# A nanobody against a DUF2442 protein

This site on a DUF2442 domain-containing protein from Rhodospirillales mixes aromatic and aliphatic side chains with charged ones. Covering nonpolar surface releases water favorably, whereas burying an unpartnered charge is costly, and a binder must negotiate both.

Target sequence: MDQPRVAAVEALSDTLSVAVTWIDGTREVVDLSEPIRRFTMLRPLADPTLFAQVKVVAWGWAIGWGDAEDPDIDYPADRLWQRAQDQRRAAA

Starting nanobody: QLQLVESGGGLVQAGGSLRLSCTASGFNQAAGWFRQGPGKEREFVASIGWSGDYTNYADSVKGRFTISRDNAKNTLYLQMNSLKSEDTAVYYCAAARKRFNFPSSSEGFYAYWGKGTRVTVSS

A model of the two together, with the target as the first chain:
């Protein structure tokens, strides 16, 4: 079953957002400021120095912060995808 | 090598309840349940992060099924209430490679799979 998978990720630390390139080549910006405020385990990401360290982990099934092989903080690709879809709906 | 063993499947009448268990030695990874009904592709049911704090559910089971875990017992659970005939399937336990906090509904996230336990819901 096809599921969203990340090919590349870049931090946009000033807005706590990530520029996500999906495995199909499409690219979009996903705002993570709300989940960072909402979830205790994500709150350290409000520090832009830490946020900037985002990288693809789990062979594209997640993004993470910290060690690429064992990230301290993670966020799965399907949650990123759902946020991107929700952002599109809100902007329409 | 993580070896996942499901149990608790069986025959149950519609409206009934059943609890599935899944055990493995050293089971501390993010985990989930998937199912495959007759003539259907395998589909996501529920998932849980390694700490137990974050869960995700397929829309078809929200409010009826509860995923939980007991890390001291290396056990993952699926409590299934208000069962429907549509819930008839082989249920598979799955685990990620790592201790992720936010679980995923994507099959590719999970590296280890049990052999499954059969649930049959009769009318």
């Amino acid at each position: 079953m096809d599921q969203p998978r990340v090919a590349a990720v870049e931090a946009l630390s000033d807005t706590l957002s990530v520029a996500v390139t999906w495995i199909d080549g499409t690219r979009e910006v996903v705002d993570l400021s709300e989940p960072i405020r909402r979830f205790t385990m994500l709150r350290p990401l409000a520090d832009p120095t830490l946020f900037a360290q985002v990288k693809v982990v789990a062979w594209g099934w997640a993004i993470g912060w910290g060690d690429a092989e064992d990230p301290d903080i993670d966020y799965p690709a399907d949650r990123l995808w759902q946020r991107a879809q929700d952002q599109r709906r809100a902007a329409a | 090598q993580l070896q996942l063993v499901e149990s608790g499947g069986g025959l149950v009448q519609a409206g009934g309840s059943l609890r599935l268990s899944c055990t493995a030695s050293g089971f501390n990874q993010a985990a989930g349940w998937f199912r495959q009904g007759p003539g259907k592709e395998r589909e996501f049911v529920a998932s849980i992060g390694w700490s137990g704090d974050y869960t995700n559910y397929a829309d078809s089971v929200k409010g009826r099924f509860t995923i939980s875990r007991d890390n001291a017992k290396n056990t993952l659970y699926l409590q299934m209430n208000s069962l429907k005939s549509e819930d008839t399937a082989v249920y598979y336990c799955a685990a990620a490679r790592k201790r992720f906090n936010f679980p995923s509904s994507s099959e590719g996230f999970y590296a280890y799979w049990g052999k499954g336990t059969r649930v049959t819901v009769s009318s």

Structures and outcomes alike are computed, with each effect judged from a predicted interface and nothing measured in a lab. Numbering is sequential along each chain, not by antibody convention. Each step changes the template, the best nanobody so far.

## The helical patch and the tryptophan face

Step 1. Binder Y54 rests against target F39 and M41, while binder E107 grazes target Q3. What do Y54R and E107A do?

Result: The pair underperforms in silico. Binder R54 keeps both partners, A107 makes a backbone hydrogen bond to target Q3, and binder K98 meets target D70. These contacts do not explain the loss.

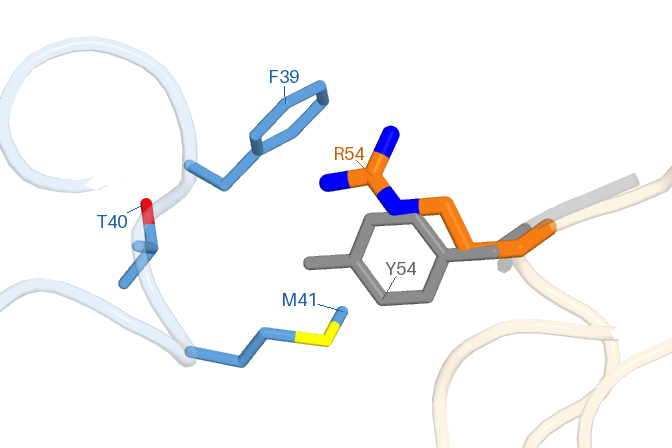
Y54R beside target F39 and M41, with the old side chain gray, the new one orange and target residues blue. Here and below, any dashes link polar atoms that lie close in one sampled model; a bond that most other predictions lack is treated as absent in the text.

Step 2. Binder F102 nestles among target F39, M41, L42, P76 and R79, its backbone hydrogen-bonded to target D74. How does F102R fare?

Result: It is predicted to diminish binding sharply, and no reliable pose emerges. A charge probably suits this largely nonpolar pocket poorly, especially beside target R79.

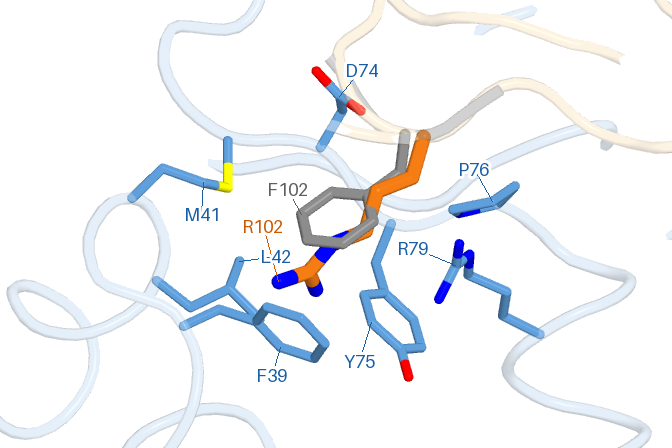
F102R, laid onto the template's pose, among target F39, M41, P76 and R79.

Step 3. Binder F109 leans on target W61. What follows from F109P?

Result: The change is predicted to destabilize the complex. Its placement is uncertain, but proline likely sacrifices aromatic packing and constrains the backbone.

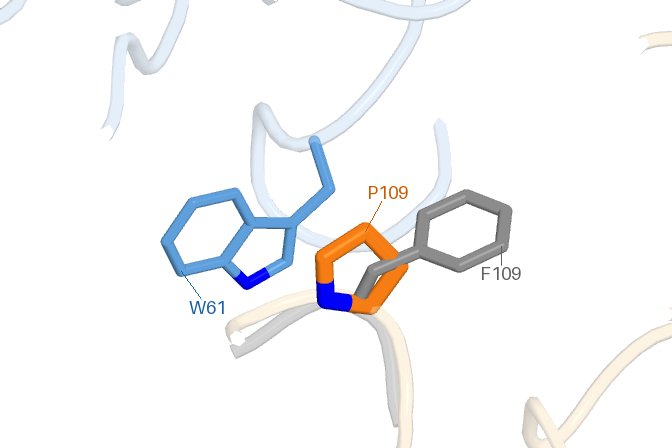
F109P beside target W61.

Step 4. Binder S104 hydrogen-bonds to target D78, while the binder's G108 backbone and F109 ring engage target W61. What about S104A, G108D and F109L?

Result: This variant underperforms badly in silico, without a dependable structure. Disruption around target W61 is plausible, though no single change can be blamed.

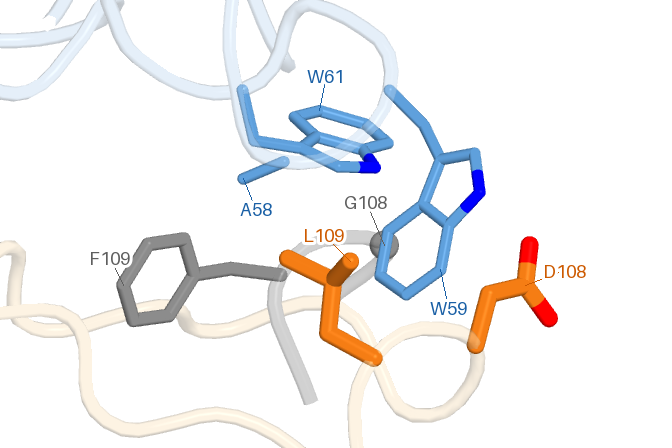
F109L and G108D near target A58, W59 and W61.

## The CDR3 loop across the site

Step 5. Binder F100 contacts target A58 and D74, and binder P103 brushes target P76 and R79. What do F100Y and P103M bring?

Result: Predicted binding diminishes greatly, leaving the pose unresolved. Either the added hydroxyl or the longer methionine may crowd the loop.

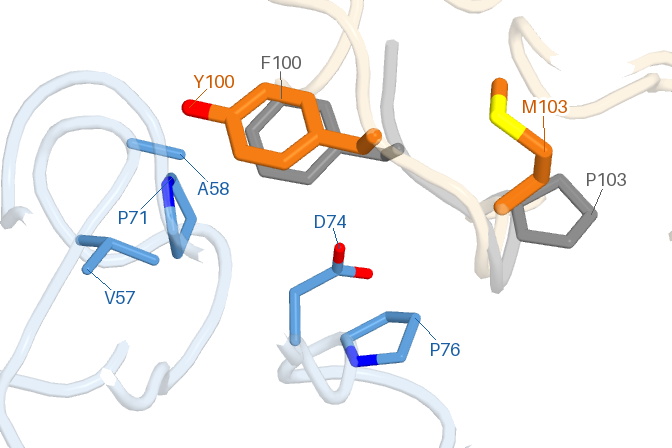
F100Y and P103M near target A58, D74 and P76.

Step 6. Binder Y54, N101 and F102 all touch target M41, and the latter two make backbone hydrogen bonds to target D74. How do Y54A, N101D and F102P perform?

Result: They are predicted to destabilize the complex severely. With no trustworthy geometry, the likely suspects are two lost rings and a new acid near target D74.

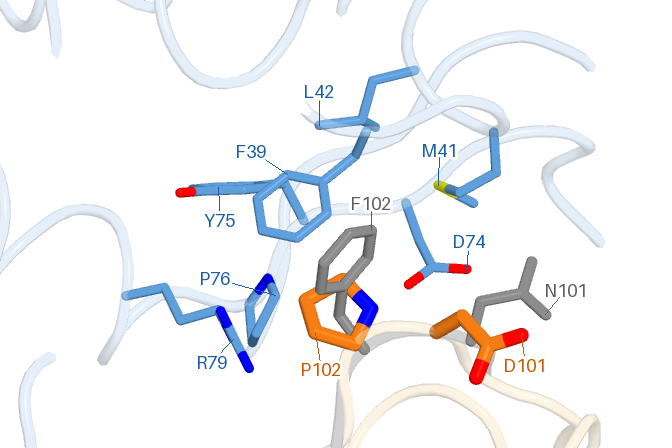
F102P and N101D, laid onto the template's pose, near target F39, M41 and D74.

Step 7. Binder F102 occupies the pocket, S105 hydrogen-bonds to target D78, and binder G108 bonds through its backbone to target W61. What happens with F102W, S105Y and G108Y?

Result: In silico, the trio underperforms by a wide margin and cannot be placed confidently. All three add bulk, and at least one probably lacks room.

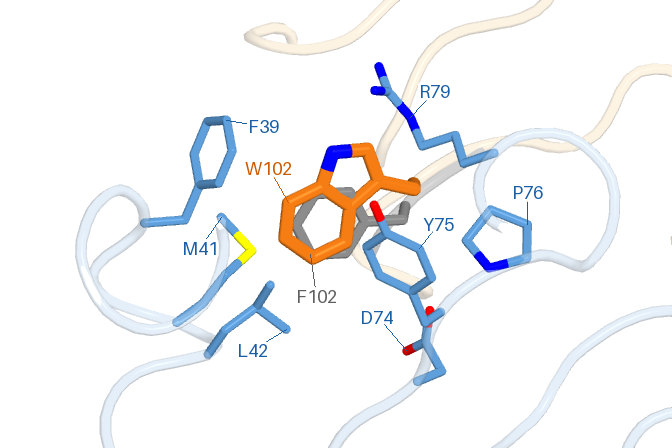
F102W among target F39, M41, L42 and P76.

Step 8. Binder N56 skims target D78, while binder R97 and F109 lie against target W59 and W61, respectively. What comes of N56R, R97F and F109P?

Result: The combination is predicted to diminish binding steeply, and its contacts are uncertain. F109P is unfavorable alone, and the others may add to its cost.

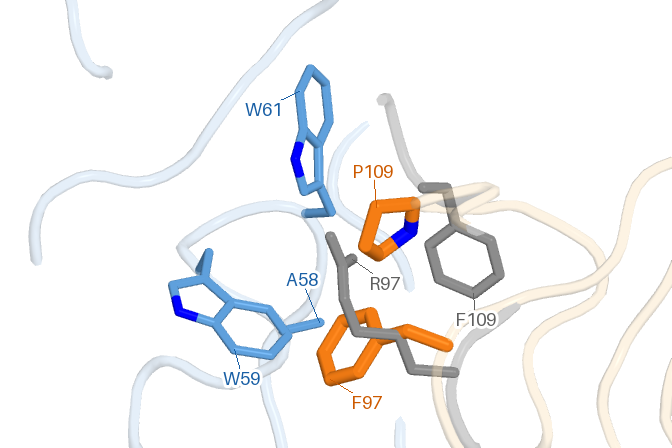
R97F and F109P, laid onto the template's pose, near target W59 and W61.

## Around target D78, W61 and the N-terminus

Step 9. Binder P103 lightly touches target P76 and R79, and binder S105 hydrogen-bonds to target D78 through backbone and side chain. What do P103G and S105Y do?

Result: They are predicted to boost binding and become part of the template. Binder Y105 keeps the backbone bond and lies against target P4 and D78. At target D74, binder N101 gains packing while F102 loses its backbone bond. Added ring contact, a freer loop or both may be responsible.

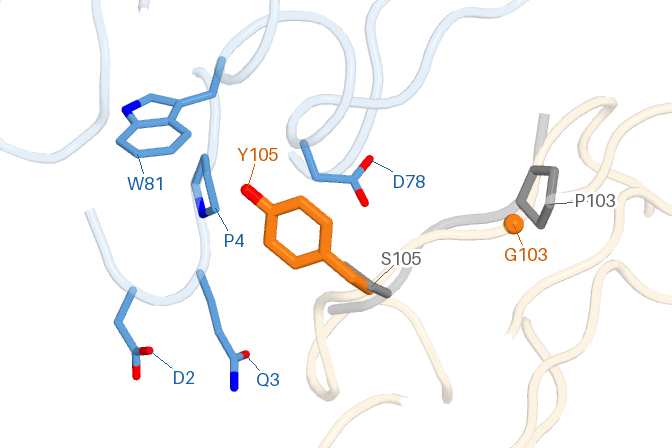
S105Y and P103G with target P4, D78 and W81.

Step 10. Binder F109 still rests on target W61. How does F109W compare?

Result: It underperforms heavily in silico. Binder W109 touches target W61 and hydrogen-bonds to its backbone, but binder S106 and G108 lose their hold on that residue. The larger ring seems to displace its neighbors.

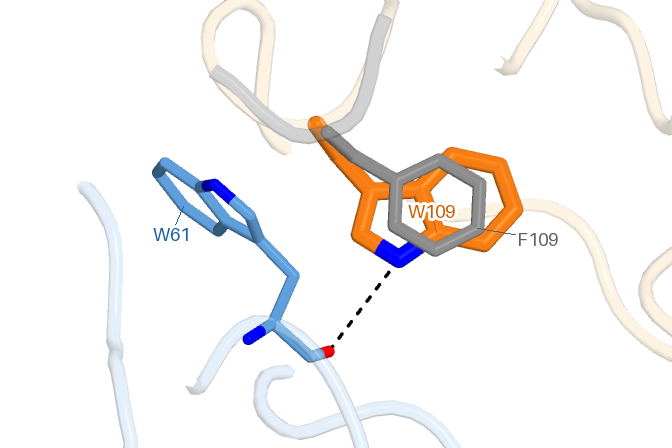
F109W beside target W61.

Step 11. The backbone of binder G108 hydrogen-bonds to target Q3 and W61. What is the effect of G108L?

Result: The modelled complex is strongly destabilized, with no settled arrangement. This close approach probably requires glycine's small size or backbone freedom, consistent with steps 4 and 7.

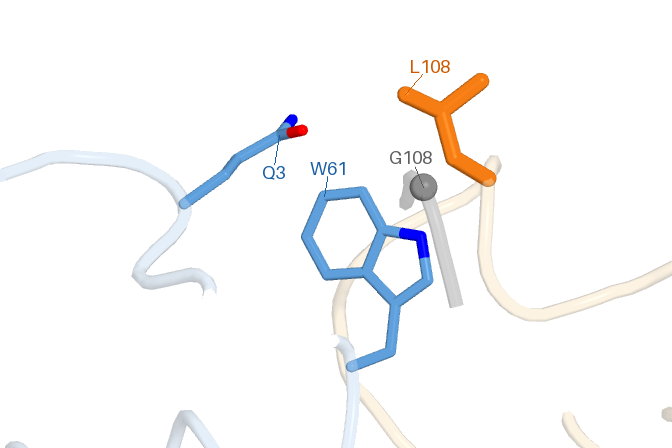
G108L near target Q3 and W61.

Step 12. Binder Y54 meets target F39 and M41, binder Y105 covers target P4 and D78, and binder E107 grazes target Q3. What about Y54L, Y105V and E107R?

Result: Together they diminish predicted binding. Binder L54 keeps its partners, and R107 engages target Q3 and forms a salt bridge with target D2, but binder V105 loses target P4. Reduced aromatic surface may outweigh the new ion pair.

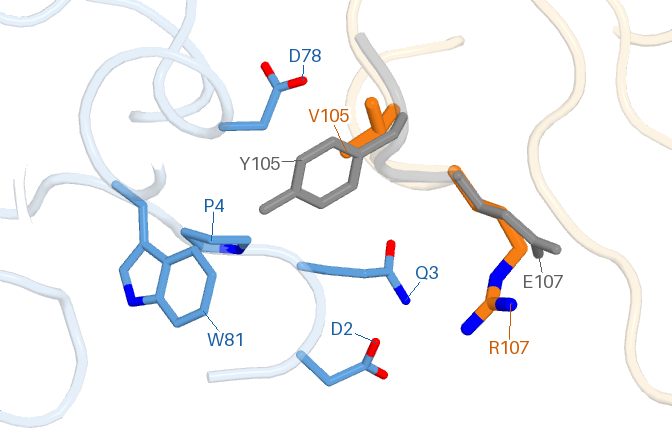
Y105V and E107R near target D2, Q3, P4 and D78.

## The pocket and its acidic surroundings

Step 13. Binder F102 sits in the pocket and binder F109 against target W61. How do F102Y and F109L fare?

Result: They greatly underperform the template in silico. Binder Y102 loses target F39 and L42, while binder L109 only skims target A58 and W61. The pocket may resist a hydroxyl, and leucine lacks a flat face for tryptophan.

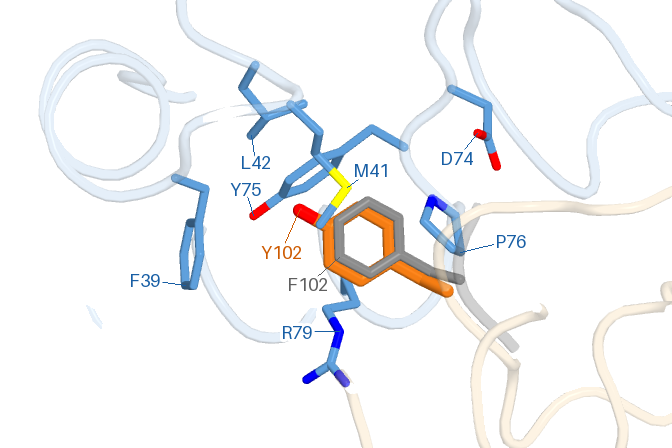
F102Y among target F39, M41, L42 and P76.

Step 14. Binder S104 hydrogen-bonds to target D78. What follows from S104D?

Result: It is predicted to destabilize the complex markedly. No credible pose is available, but repulsion between neighboring carboxylates is a likely cause.

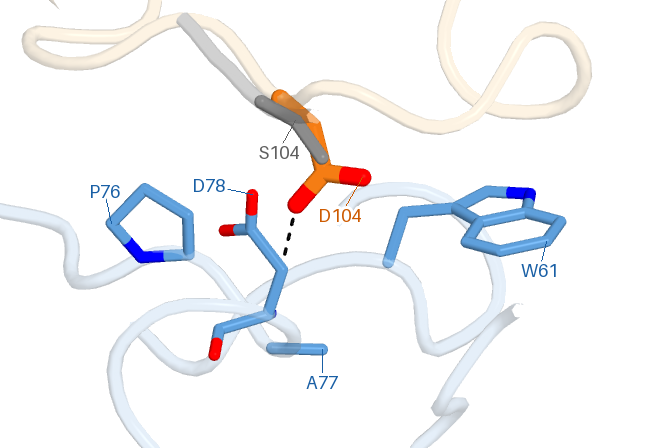
S104D near target W61, P76 and D78.

Step 15. Binder N56 brushes target R79, and binder N101 touches target M41 and hydrogen-bonds to target D74. Binder S104 bonds to target D78. What happens with N56E, N101S and S104A?

Result: This variant outperforms in silico and becomes the template. Binder S101 retains the contact with target M41 and the backbone bond to target D74. Binder A104 loses its bond to target D78, but binder Y105 and S106 gain bonds there, and F102 reaches target Y75. Binder E56 only grazes target R79, though their charges may attract. The credit cannot be divided.

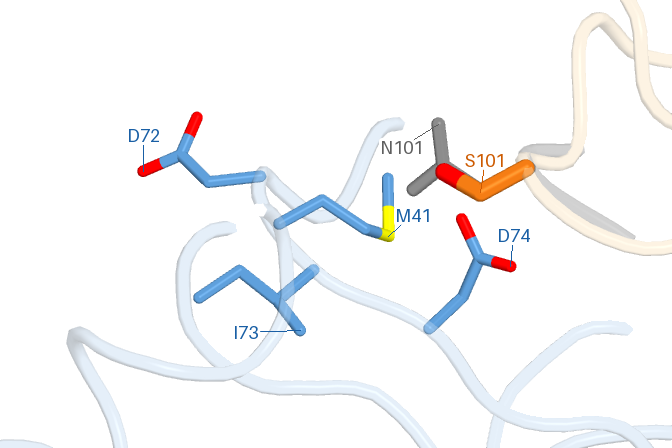
N101S near target M41 and D74.

Step 16. Binder K98 hydrogen-bonds to the backbone of target E69. What does K98F do?

Result: It is predicted to boost binding and is kept. Binder F98 trades that bond for contact with target A58, and binder F100 reaches target A62. Broader nonpolar packing is probably worth more than a flexible lysine's hydrogen bond.

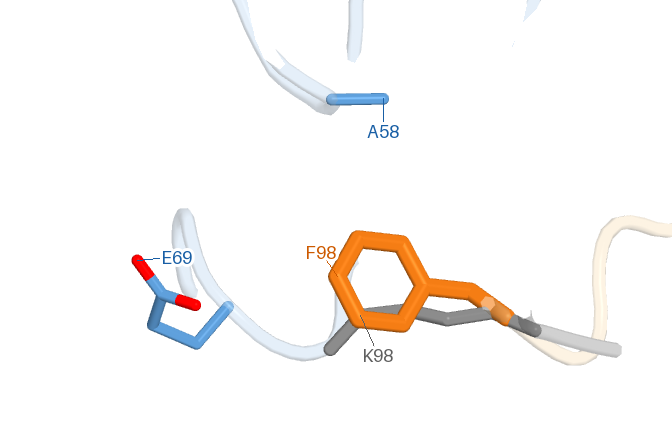
K98F near target A58 and E69.

## The whole interface

The best design carries N56E, K98F, N101S, P103G, S104A and S105Y. It far outperforms the start in silico, with a confidently predicted interface.

Final sequence: QLQLVESGGGLVQAGGSLRLSCTASGFNQAAGWFRQGPGKEREFVASIGWSGDYTEYADSVKGRFTISRDNAKNTLYLQMNSLKSEDTAVYYCAAARFRFSFGAYSEGFYAYWGKGTRVTVSS

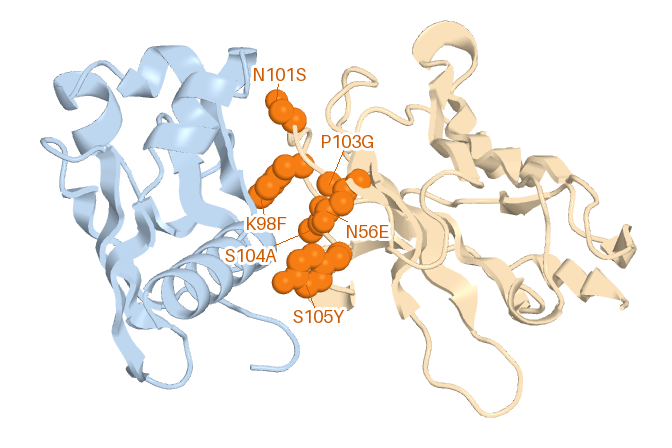
The final complex, with the target pale blue, the binder pale orange and changed side chains as orange spheres.

The predictions favor well-fitted aromatics along the binder's CDR3: F102 in the pocket lined by target F39, M41 and L42, binder F98 and F100 around target A58, and binder F109 against target W61. Binder Y54 borders the pocket, and R97 covers target W59.

The target's charges take polar partners. Binder S101 hydrogen-bonds to target D74, binder Y105 and S106 to target D78, and binder E56 forms a salt bridge with target R79 in the final model.

The favored binder also keeps glycine at 108 and small residues at 103 and 104, although those two improve predictions only as tested, alongside other changes. The predictions argue against an acid at 104, bulk at 108, and replacing F102 or F109, even with another aromatic.